The target is a bacterial ThiS family protein.

Target sequence: MNVHVQLYSPLKEFCGESRLELALPEGAAATLMLDTLAARYPVIRPFLRNAQVIIQNEMVHPLHLLHEGDEVQLRVPMFGG

Starting antibody Fv, numbered sequentially along each chain, VH and VL: VH: EVQLQESGPSLVKPSQTLSLTCSVTGDSSTDDFYNWIRKFPGNKLEYMGYIFVLDYTKYNPSLESRISITRDTSKNQYYLQLNSVTTEDTATYFCARDEVDKGLDYWGQGTTLTVSS VL: QAVVTQESALTTSPGETVTLTCRSSTGAVDEDHNVNWVQEKPDHLFTGLIGGTSYRLPGVPARFSGSLIGDKAALTITGAQTEDEAIYFCALWINLLTVFGGGTKLTVL

Predicted structure:
């Protein structure tokens, strides 16, 4: 299944993209999405520990199951500088 | 409690290379940003650059041709090298930690460098 | 080439509320700028106050608060004290780098 991820600072700068599409196994939880991103962009792993996963303007639990075509916002509430 | 301390020469001649060390004690982490910042006479701060995870570095574009930031994680030390210094590089140099979850929380005491013939 | 602008000097009195501002030449200051506020006291003593726009760092007095006001970042000192006399710098995250403001000298008398 494919999900769409909107990135904000600092993730968008380190990834070089503000928006990307991820292919995930059917029934993947939000934690697997985060692990997939960390594998693709190892430099962002420290930020993902406290990342907020937001779908339809609501923060979801890390075990929340994702669905095909989900629009996901990924925010880091505080980062270095 | 984390403590940072800068060390290095107090006087360098024009055209030489400045080399400074930031020694970090207490709670140590490689997941944070370690920054070099300098303060000029007249109270202006200039951000110089950082080192982050996987030795990722980013430098102020105005310094990019002359600057190098490195580390030795086994010694918990961070190094600044600035090539081809001029009198305009006279400043107090600070290292500072920027914790991913908090911000610029710990600063060294600073070390004053004078560039003079 | 971002320029971060602060008031050069402000004067307040003990017990008063004072607000310092921080503006960017690149546009409105927002959460992506990850605003930090630092205090400098004599002998180059730098202390972090605020990270992540509004997060008060451990050990920082509750009278210090950070916020966004309009297009600017703000540091508010509610009930200023004589020991708050210092230079205050804001720092913005812009394009993977930190950009400092020029600093505000706060006088408390």
């Amino acid at each position: 299944m494919n999900v769409h991820v909107q990135l904000y600072s600092p993730l968008k700068e380190f990834c070089g993209e503000s928006r990307l599409e991820l292919a995930l196994p059917e029934g993947a939880a939000a934690t697997l999405m985060l692990d997939t991103l960390a594998a693709r962009y190892p430099v962002i792993r420290p930020f993902l520990r406290n990342a907020q996963v937001i779908i339809q303007n609501e923060m979801v639990h890390p075990l929340h199951l994702l669905h095909e075509g989900d629009e996901v916002q990924l925010r880091v509430p505080m980062f270095g500088g | 409690e984390v403590q940072l301390q800068e060390s290095g020469p107090s006087l360098v001649k024009p055209s030489q290379t400045l080399s400074l060390t930031c020694s970090v004690t207490g709670d140590s982490s490689t997941d944070d940003f370690y920054n070099w910042i300098r303060k000029f006479p007249g109270n202006k701060l200039e951000y110089m650059g950082y080192i982050f995870v996987l030795d990722y570095t980013k430098y102020n574009p105005s310094l990019e041709s002359r600057i190098s930031i490195t580390r030795d994680t086994s010694k918990n030390q961070y190094y600044l090298q600035l090539n081809s210094v001029t009198t305009e590089d006279t400043a107090t140099y600070f290292c500072a930690r920027d914790e991913v979850d908090k911000g610029l929380d710990y600063w060294g005491q600073g070390t004053t460098l004078t560039v003079s013939s | 080439q971002a320029v971060v602008t602060q008031e050069s000097a402000l004067t307040t009195s003990p017990g008063e509320t004072v607000t310092l501002t921080c503006r960017s030449s690149t546009g409105a200051v927002d959460e992506d700028h990850n605003v930090n506020w630092v205090q400098e006291k004599p002998d180059h003593l730098f202390t972090g106050l605020i990270g992540g726009t509004s997060y008060r760092l451990p050990g920082v007095p509750a009278r210090f608060s950070g916020s966004l006001i309009g297009d600017k970042a703000a540091l508010t000192i509610t009930g200023a004290q004589t020991e708050d006399e210092a230079i205050y710098f804001c720092a913005l995250w812009i394009n993977l780098l930190t950009v400092f403001g020029g600093g505000t000298k706060l006088t408390v008398l």

All structures and outcomes here come from computation, not from experiment.

Problem: VH Phe33 in CDR-H1 rests against target Phe14, Phe47 and Gly80, while VH Lys102 grazes Met78. Can you tell me whether VH F33M with K102R improves or worsens predicted binding?

Solution: It worsens it. VH Met33 only brushes target Phe14, and VH Arg102 finds no steady partner. Lost aromatic packing is a plausible cause, though the two changes cannot be separated.

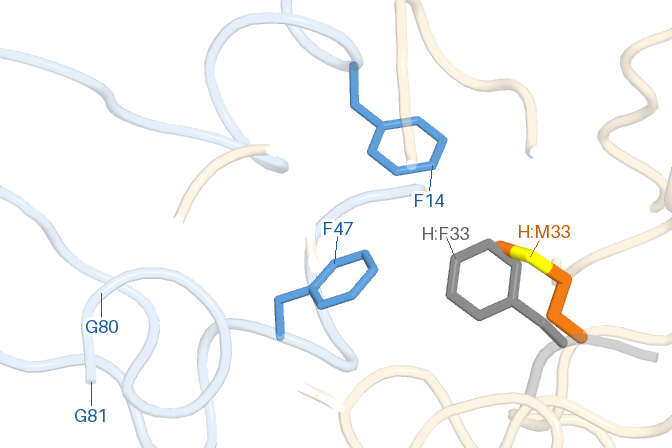
VH F33M with target Phe14, Phe47 and Gly80; old side chains are gray, new ones orange and target residues blue. Dashes in these pictures mark polar contacts in a single prediction; the text counts only contacts that most of the models share.

Problem: In CDR-H3, VH Val100 touches target Pro46 and Phe47 and makes a backbone hydrogen bond with Phe79; VH Asp101 hydrogen-bonds to Asn50. Does VH V100Y with D101W compromise predicted binding?

Solution: No, it roughly matches the starting design, which stays. The pose shifts, with VH Tyr100 on target Pro46 and VH Trp101 against Ser9, Pro10, Phe47 and Met78. New packing may offset the lost hydrogen bonds.

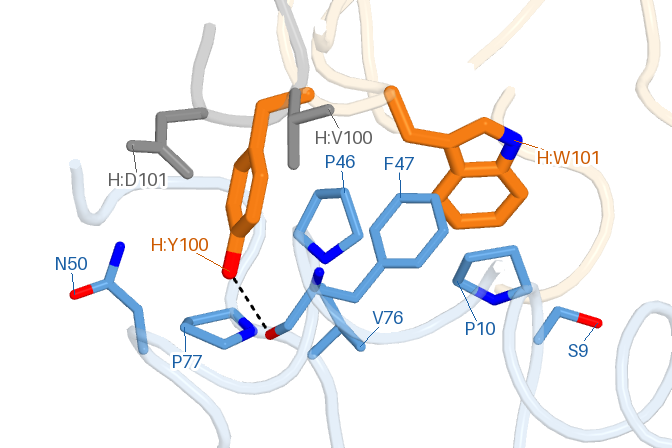
VH V100Y and D101W with target Ser9, Pro10, Pro46, Phe47 and Asn50.

Problem: VH Phe52 in CDR-H2 contacts target Phe14, Val43, Pro46 and Phe47, and VH Asp101 bonds to Asn50. Is VH F52W with D101E a predicted gain in affinity?

Solution: No, predicted affinity falls sharply. The complex cannot be modelled with confidence, so no contacts explain why.

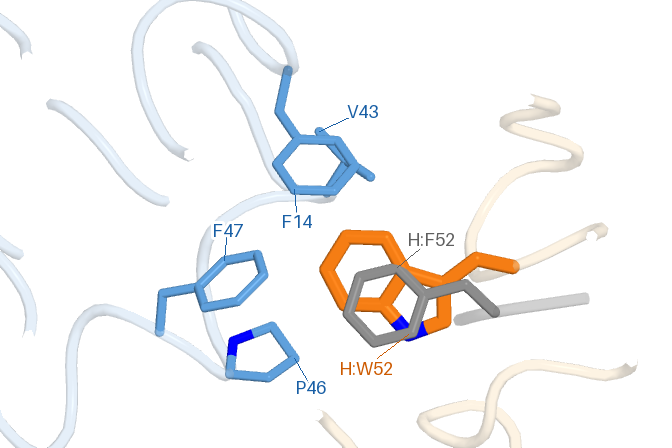
VH F52W with target Phe14, Val43, Pro46 and Phe47.

Problem: VH Val100 lies on target Pro46 and Phe47, and both it and VL Asn34 in CDR-L1 bond to the Phe79 backbone. Is the variant with VH V100I and VL N34H a poorer predicted binder?

Solution: No, it is better, and both changes are kept. VH Ile100 touches target Phe47 and bonds to the Gly80 backbone, as VL Asn36 and Gly52 now do. VL His34 keeps the Phe79 bond and adds one to Ser9. Together they appear to anchor the target's tail more fully.

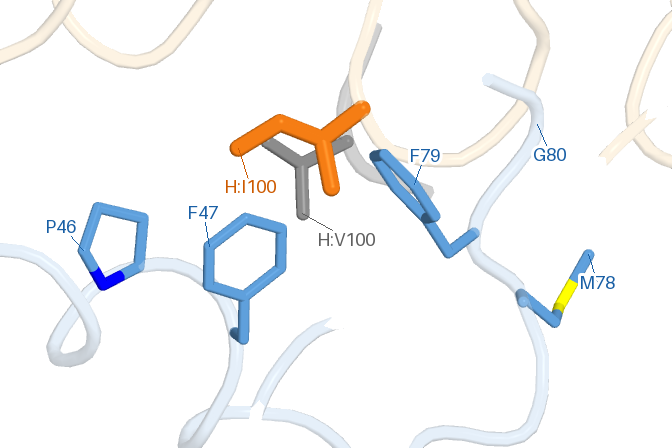
VH V100I with target Pro46, Phe47, Phe79 and Gly80.

Problem: VH Asp101 now only skims target Met78 and Gly80. Is VH D101E alone expected to make the binder stickier?

Solution: Yes, stickier in the model, and it is carried forward. VH Glu101 hydrogen-bonds to target Asn50 and leans on Met78. Its extra methylene probably supplies the reach that aspartate lacks in this pose.

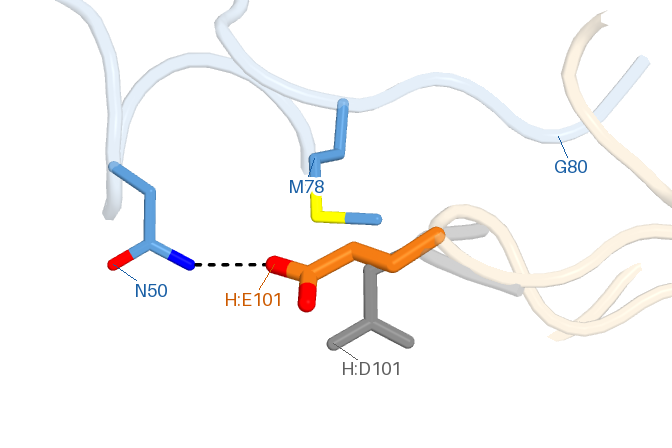
VH D101E with target Asn50, Met78 and Gly80.

Problem: VL His34 hydrogen-bonds to target Ser9 and the Phe79 backbone, and also touches Gly81. Does VL H34F improve or worsen predicted binding?

Solution: It worsens it greatly. VL Phe34 contacts target Ser9, Pro10 and Phe79, but its ring cannot make those hydrogen bonds. The salt bridge from VL Asp32 to target Lys12 also goes. Packing alone seems insufficient here.

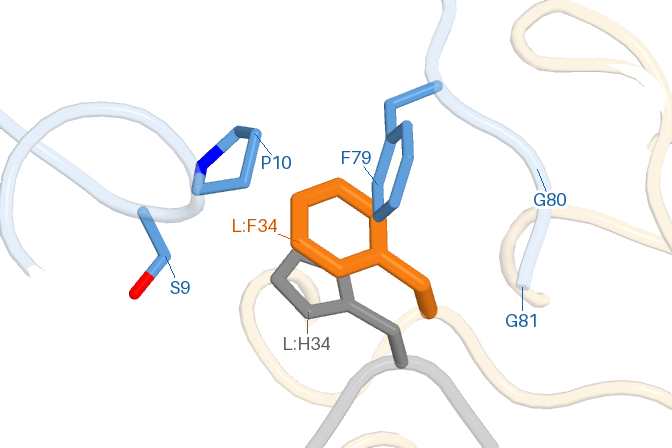
VL H34F with target Ser9, Pro10 and Phe79.

Problem: VL Gly51, a framework residue, makes slight contact with target Gly80. Does VL G51N compromise predicted binding?

Solution: Yes, it does. VL Asn51 bonds to the target Gly80 backbone, but VH Ile100 loses its own bond there and VL His34 lets go of Ser9. A side chain here may displace the tail.

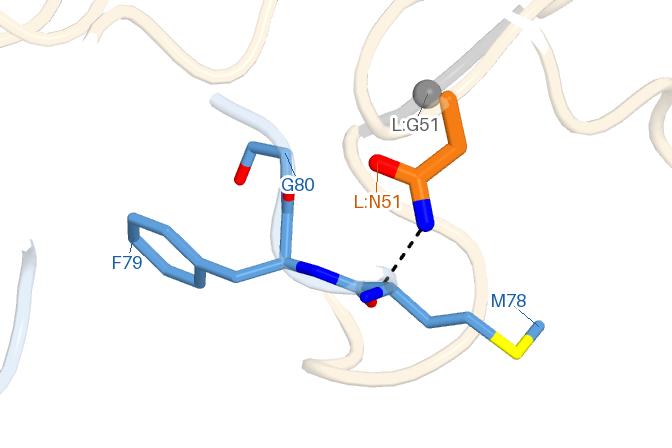
VL G51N with target Met78, Phe79 and Gly80, the old binder laid onto the new pose.

Problem: VH Phe33 sits against target Phe14, Phe47 and Phe79, and VL Gly51 grazes Gly80. Is VH F33L with VL G51D predicted to raise affinity?

Solution: No, predicted affinity drops steeply. VH Leu33 retains only target Phe79. VL Asp51 bonds to the Gly81 backbone, but the same two bonds vanish as with G51N. Reduced packing and a disturbed tail could both contribute.

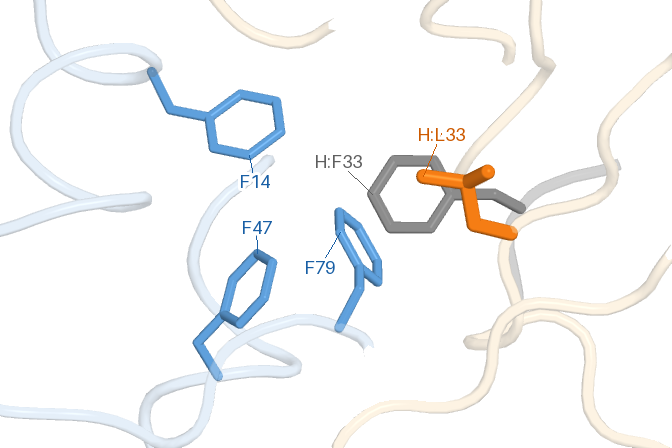
VH F33L with target Phe14, Phe47 and Phe79.

Problem: In CDR-H2, VH Val53 touches target Val43 and Pro46, and VH Tyr56 covers Phe14 and Val43. Is the VH V53T and Y56L variant expected to bind more poorly?

Solution: Yes, it is a poorer predicted binder. VH Thr53 keeps valine's contacts, while VH Leu56 hardly reaches its partners. The missing ring may be the cost, or the hydroxyl on a greasy surface.

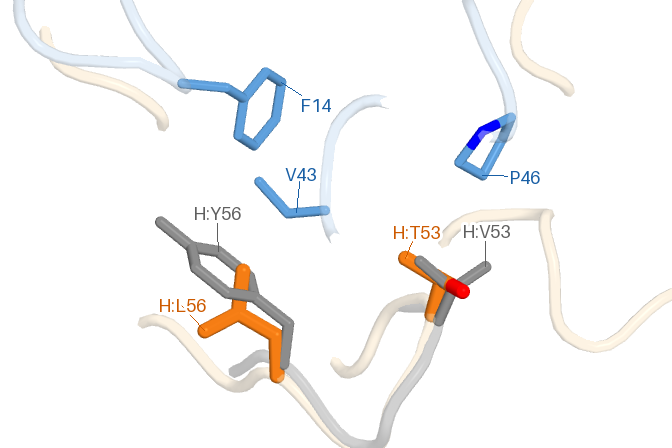
VH V53T and Y56L with target Phe14, Val43 and Pro46.

Problem: VH Tyr50 in CDR-H2 just brushes target Phe14, and VH Asp98 in CDR-H3 just brushes Gly81. Does VH Y50F with D98N make the modelled binder stickier?

Solution: Yes, stickier, and this becomes the best design so far. VH Phe50 settles against target Phe14, and VH Asn98 bonds to the Gly81 backbone. Dropping a hydroxyl may suit the hydrophobic patch, and a neutral amide may suit the target's carboxyl end; neither is tested alone.

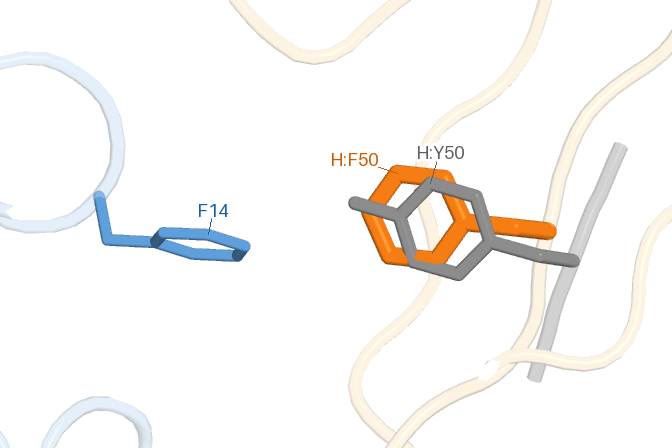
VH Y50F with target Phe14.

Problem: VL Leu96 in CDR-L3 lies against target Glu13 and Phe14. Can you tell me whether VL L96H helps or hurts predicted binding?

Solution: It hurts. VL His96 keeps both partners, but VL His34 loses its bond to target Ser9, and VH Glu101 leaves Met78. The local contacts do not explain these shifts.

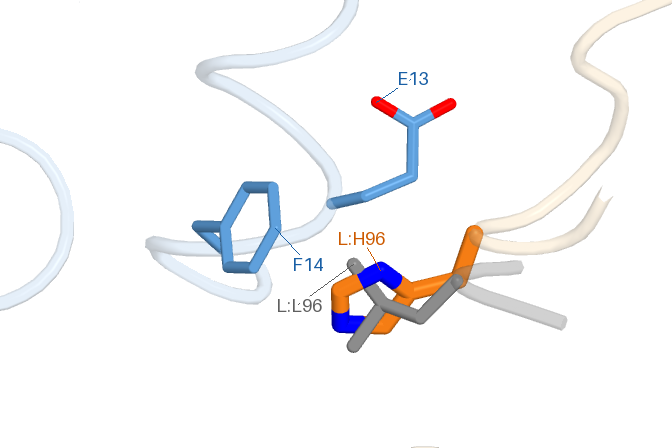
VL L96H with target Glu13 and Phe14.

Problem: VH Phe52 contacts target Phe14, Val43, Pro46 and Phe47, while VL Asn95 grazes Glu13. Does VH F52W with VL N95D compromise predicted binding?

Solution: No, it about matches the best design so far, which stays. Both new residues keep the old contacts. Tryptophan apparently fits in this background, so its earlier setback with D101E seems to depend on context.

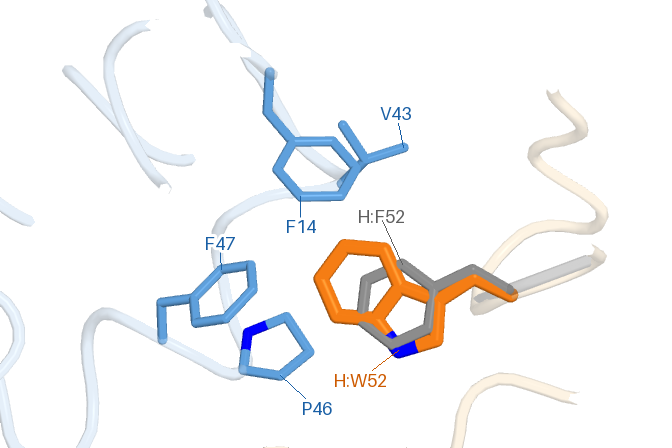
VH F52W with target Phe14, Val43, Pro46 and Phe47.

Problem: VH Phe50 and VL Leu96 both touch target Phe14, and the leucine also meets Glu13. Is VH F50Y with VL L96Y a predicted gain in affinity?

Solution: No, it brings a large predicted loss. VH Tyr50 still touches target Phe14, but VL Tyr96 keeps only Glu13, and the Lys12 salt bridge and VL His34's bond to Ser9 disappear. As with histidine, a ring at VL 96 may unsettle CDR-L1.

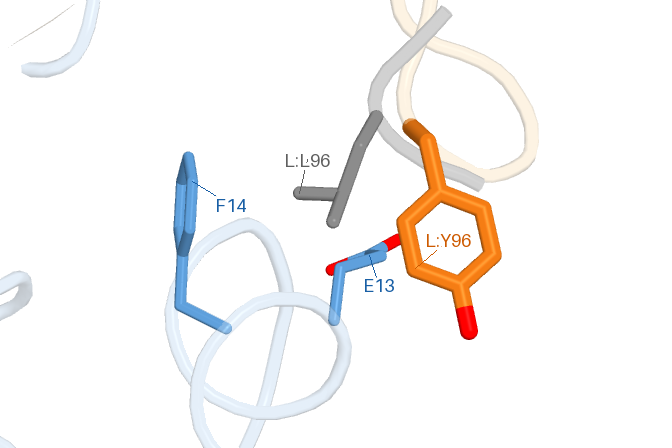
VL L96Y with target Glu13 and Phe14.

Problem: VL His34 bonds to target Ser9 and touches Phe79 and Gly81. Is the VL H34N variant, restoring the original residue, a poorer predicted binder?

Solution: Yes, poorer. VL Asn34 holds only target Phe79, and VH Asn98 loses its Gly81 bond. Asparagine seems too short to span the site, suggesting that histidine contributed to the earlier gain.

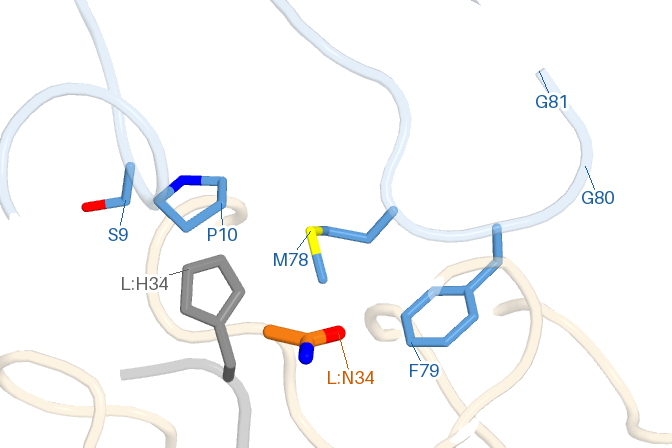
VL H34N with target Ser9, Phe79 and Gly81.

Problem: With VL His34 again linking target Ser9 to Phe79 and Gly81, is VL H34D expected to make the binder stickier?

Solution: No, much less sticky in the model. VL Asp34 touches target Phe79 and bonds to the Gly80 backbone, but misses Ser9. It is as short as asparagine, and its charge may be unwelcome near the target's carboxyl end.

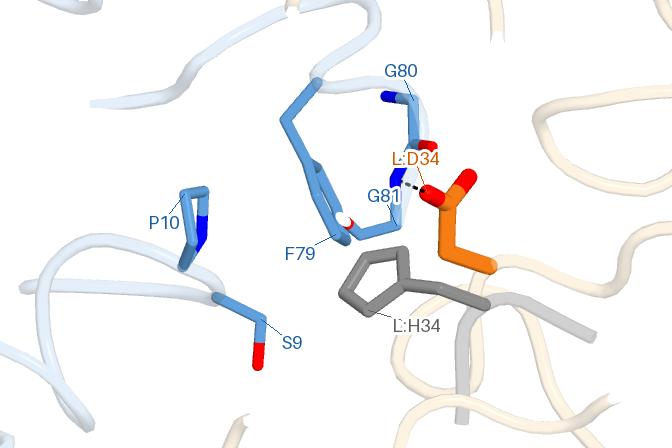
VL H34D with target Ser9, Phe79 and Gly80.

Problem: VL His34 bridges target Ser9 and the tail, and VL Leu96 rests on Glu13 and Phe14. Does VL H34Y with L96H improve or worsen predicted binding?

Solution: It worsens it greatly. Packing largely survives, and VL Tyr34 bonds to the target Ser9 backbone, yet the Lys12 salt bridge breaks. L96H is unfavorable alone, but H34F also breaks this bridge, so a larger ring may be partly responsible.

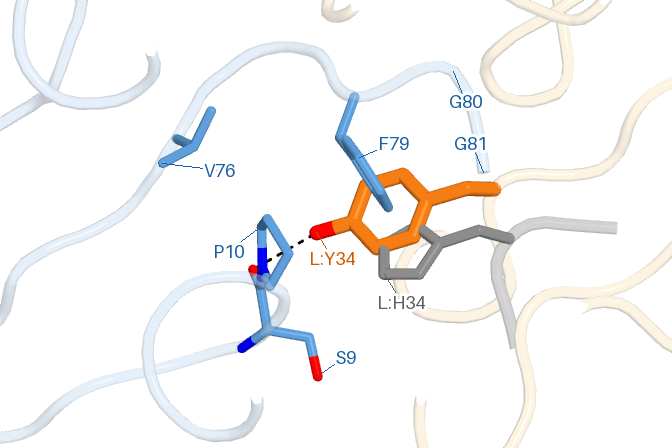
VL H34Y with target Ser9, Phe79 and Gly81.

The best design overall carries VH Y50F, D98N, V100I and D101E with VL N34H. It is predicted to bind far better than the start, with a confidently modelled interface.

Final sequence: VH: EVQLQESGPSLVKPSQTLSLTCSVTGDSSTDDFYNWIRKFPGNKLEYMGFIFVLDYTKYNPSLESRISITRDTSKNQYYLQLNSVTTEDTATYFCARNEIEKGLDYWGQGTTLTVSS VL: QAVVTQESALTTSPGETVTLTCRSSTGAVDEDHHVNWVQEKPDHLFTGLIGGTSYRLPGVPARFSGSLIGDKAALTITGAQTEDEAIYFCALWINLLTVFGGGTKLTVL

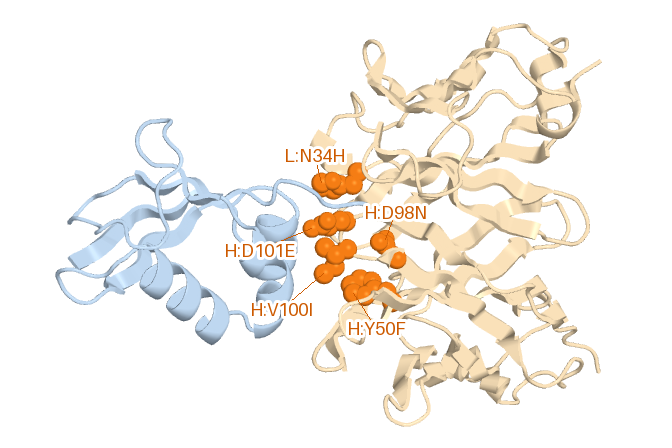
The final complex, with the target pale blue, the binder pale orange and the changed side chains as orange spheres.

What does this target want? The predictions favor hydrophobic, largely aromatic cover over its helical patch of Phe14, Val43, Pro46 and Phe47, supplied by VH Phe33, Phe50, Phe52, Val53, Tyr56 and Ile100, with VL Trp93 and Leu96. They favor backbone hydrogen bonds to the target's Gly80 and Gly81 from VH Asn98 and Ile100 and VL Asn36 and Gly52, with VL Gly51 leaving room.

Among the polar contacts, they favor VL His34 for target Ser9 and VH Glu101 for Asn50, while VH Asp31 and VL Asp32 keep salt bridges to Arg49 and Lys12. They argue against shorter, acidic or bulkier residues at VL 34, side chains at VL 51 and rings at VL 96. Less certainly, since those changes come in pairs, they also disfavor giving up the rings at VH 33 and 56.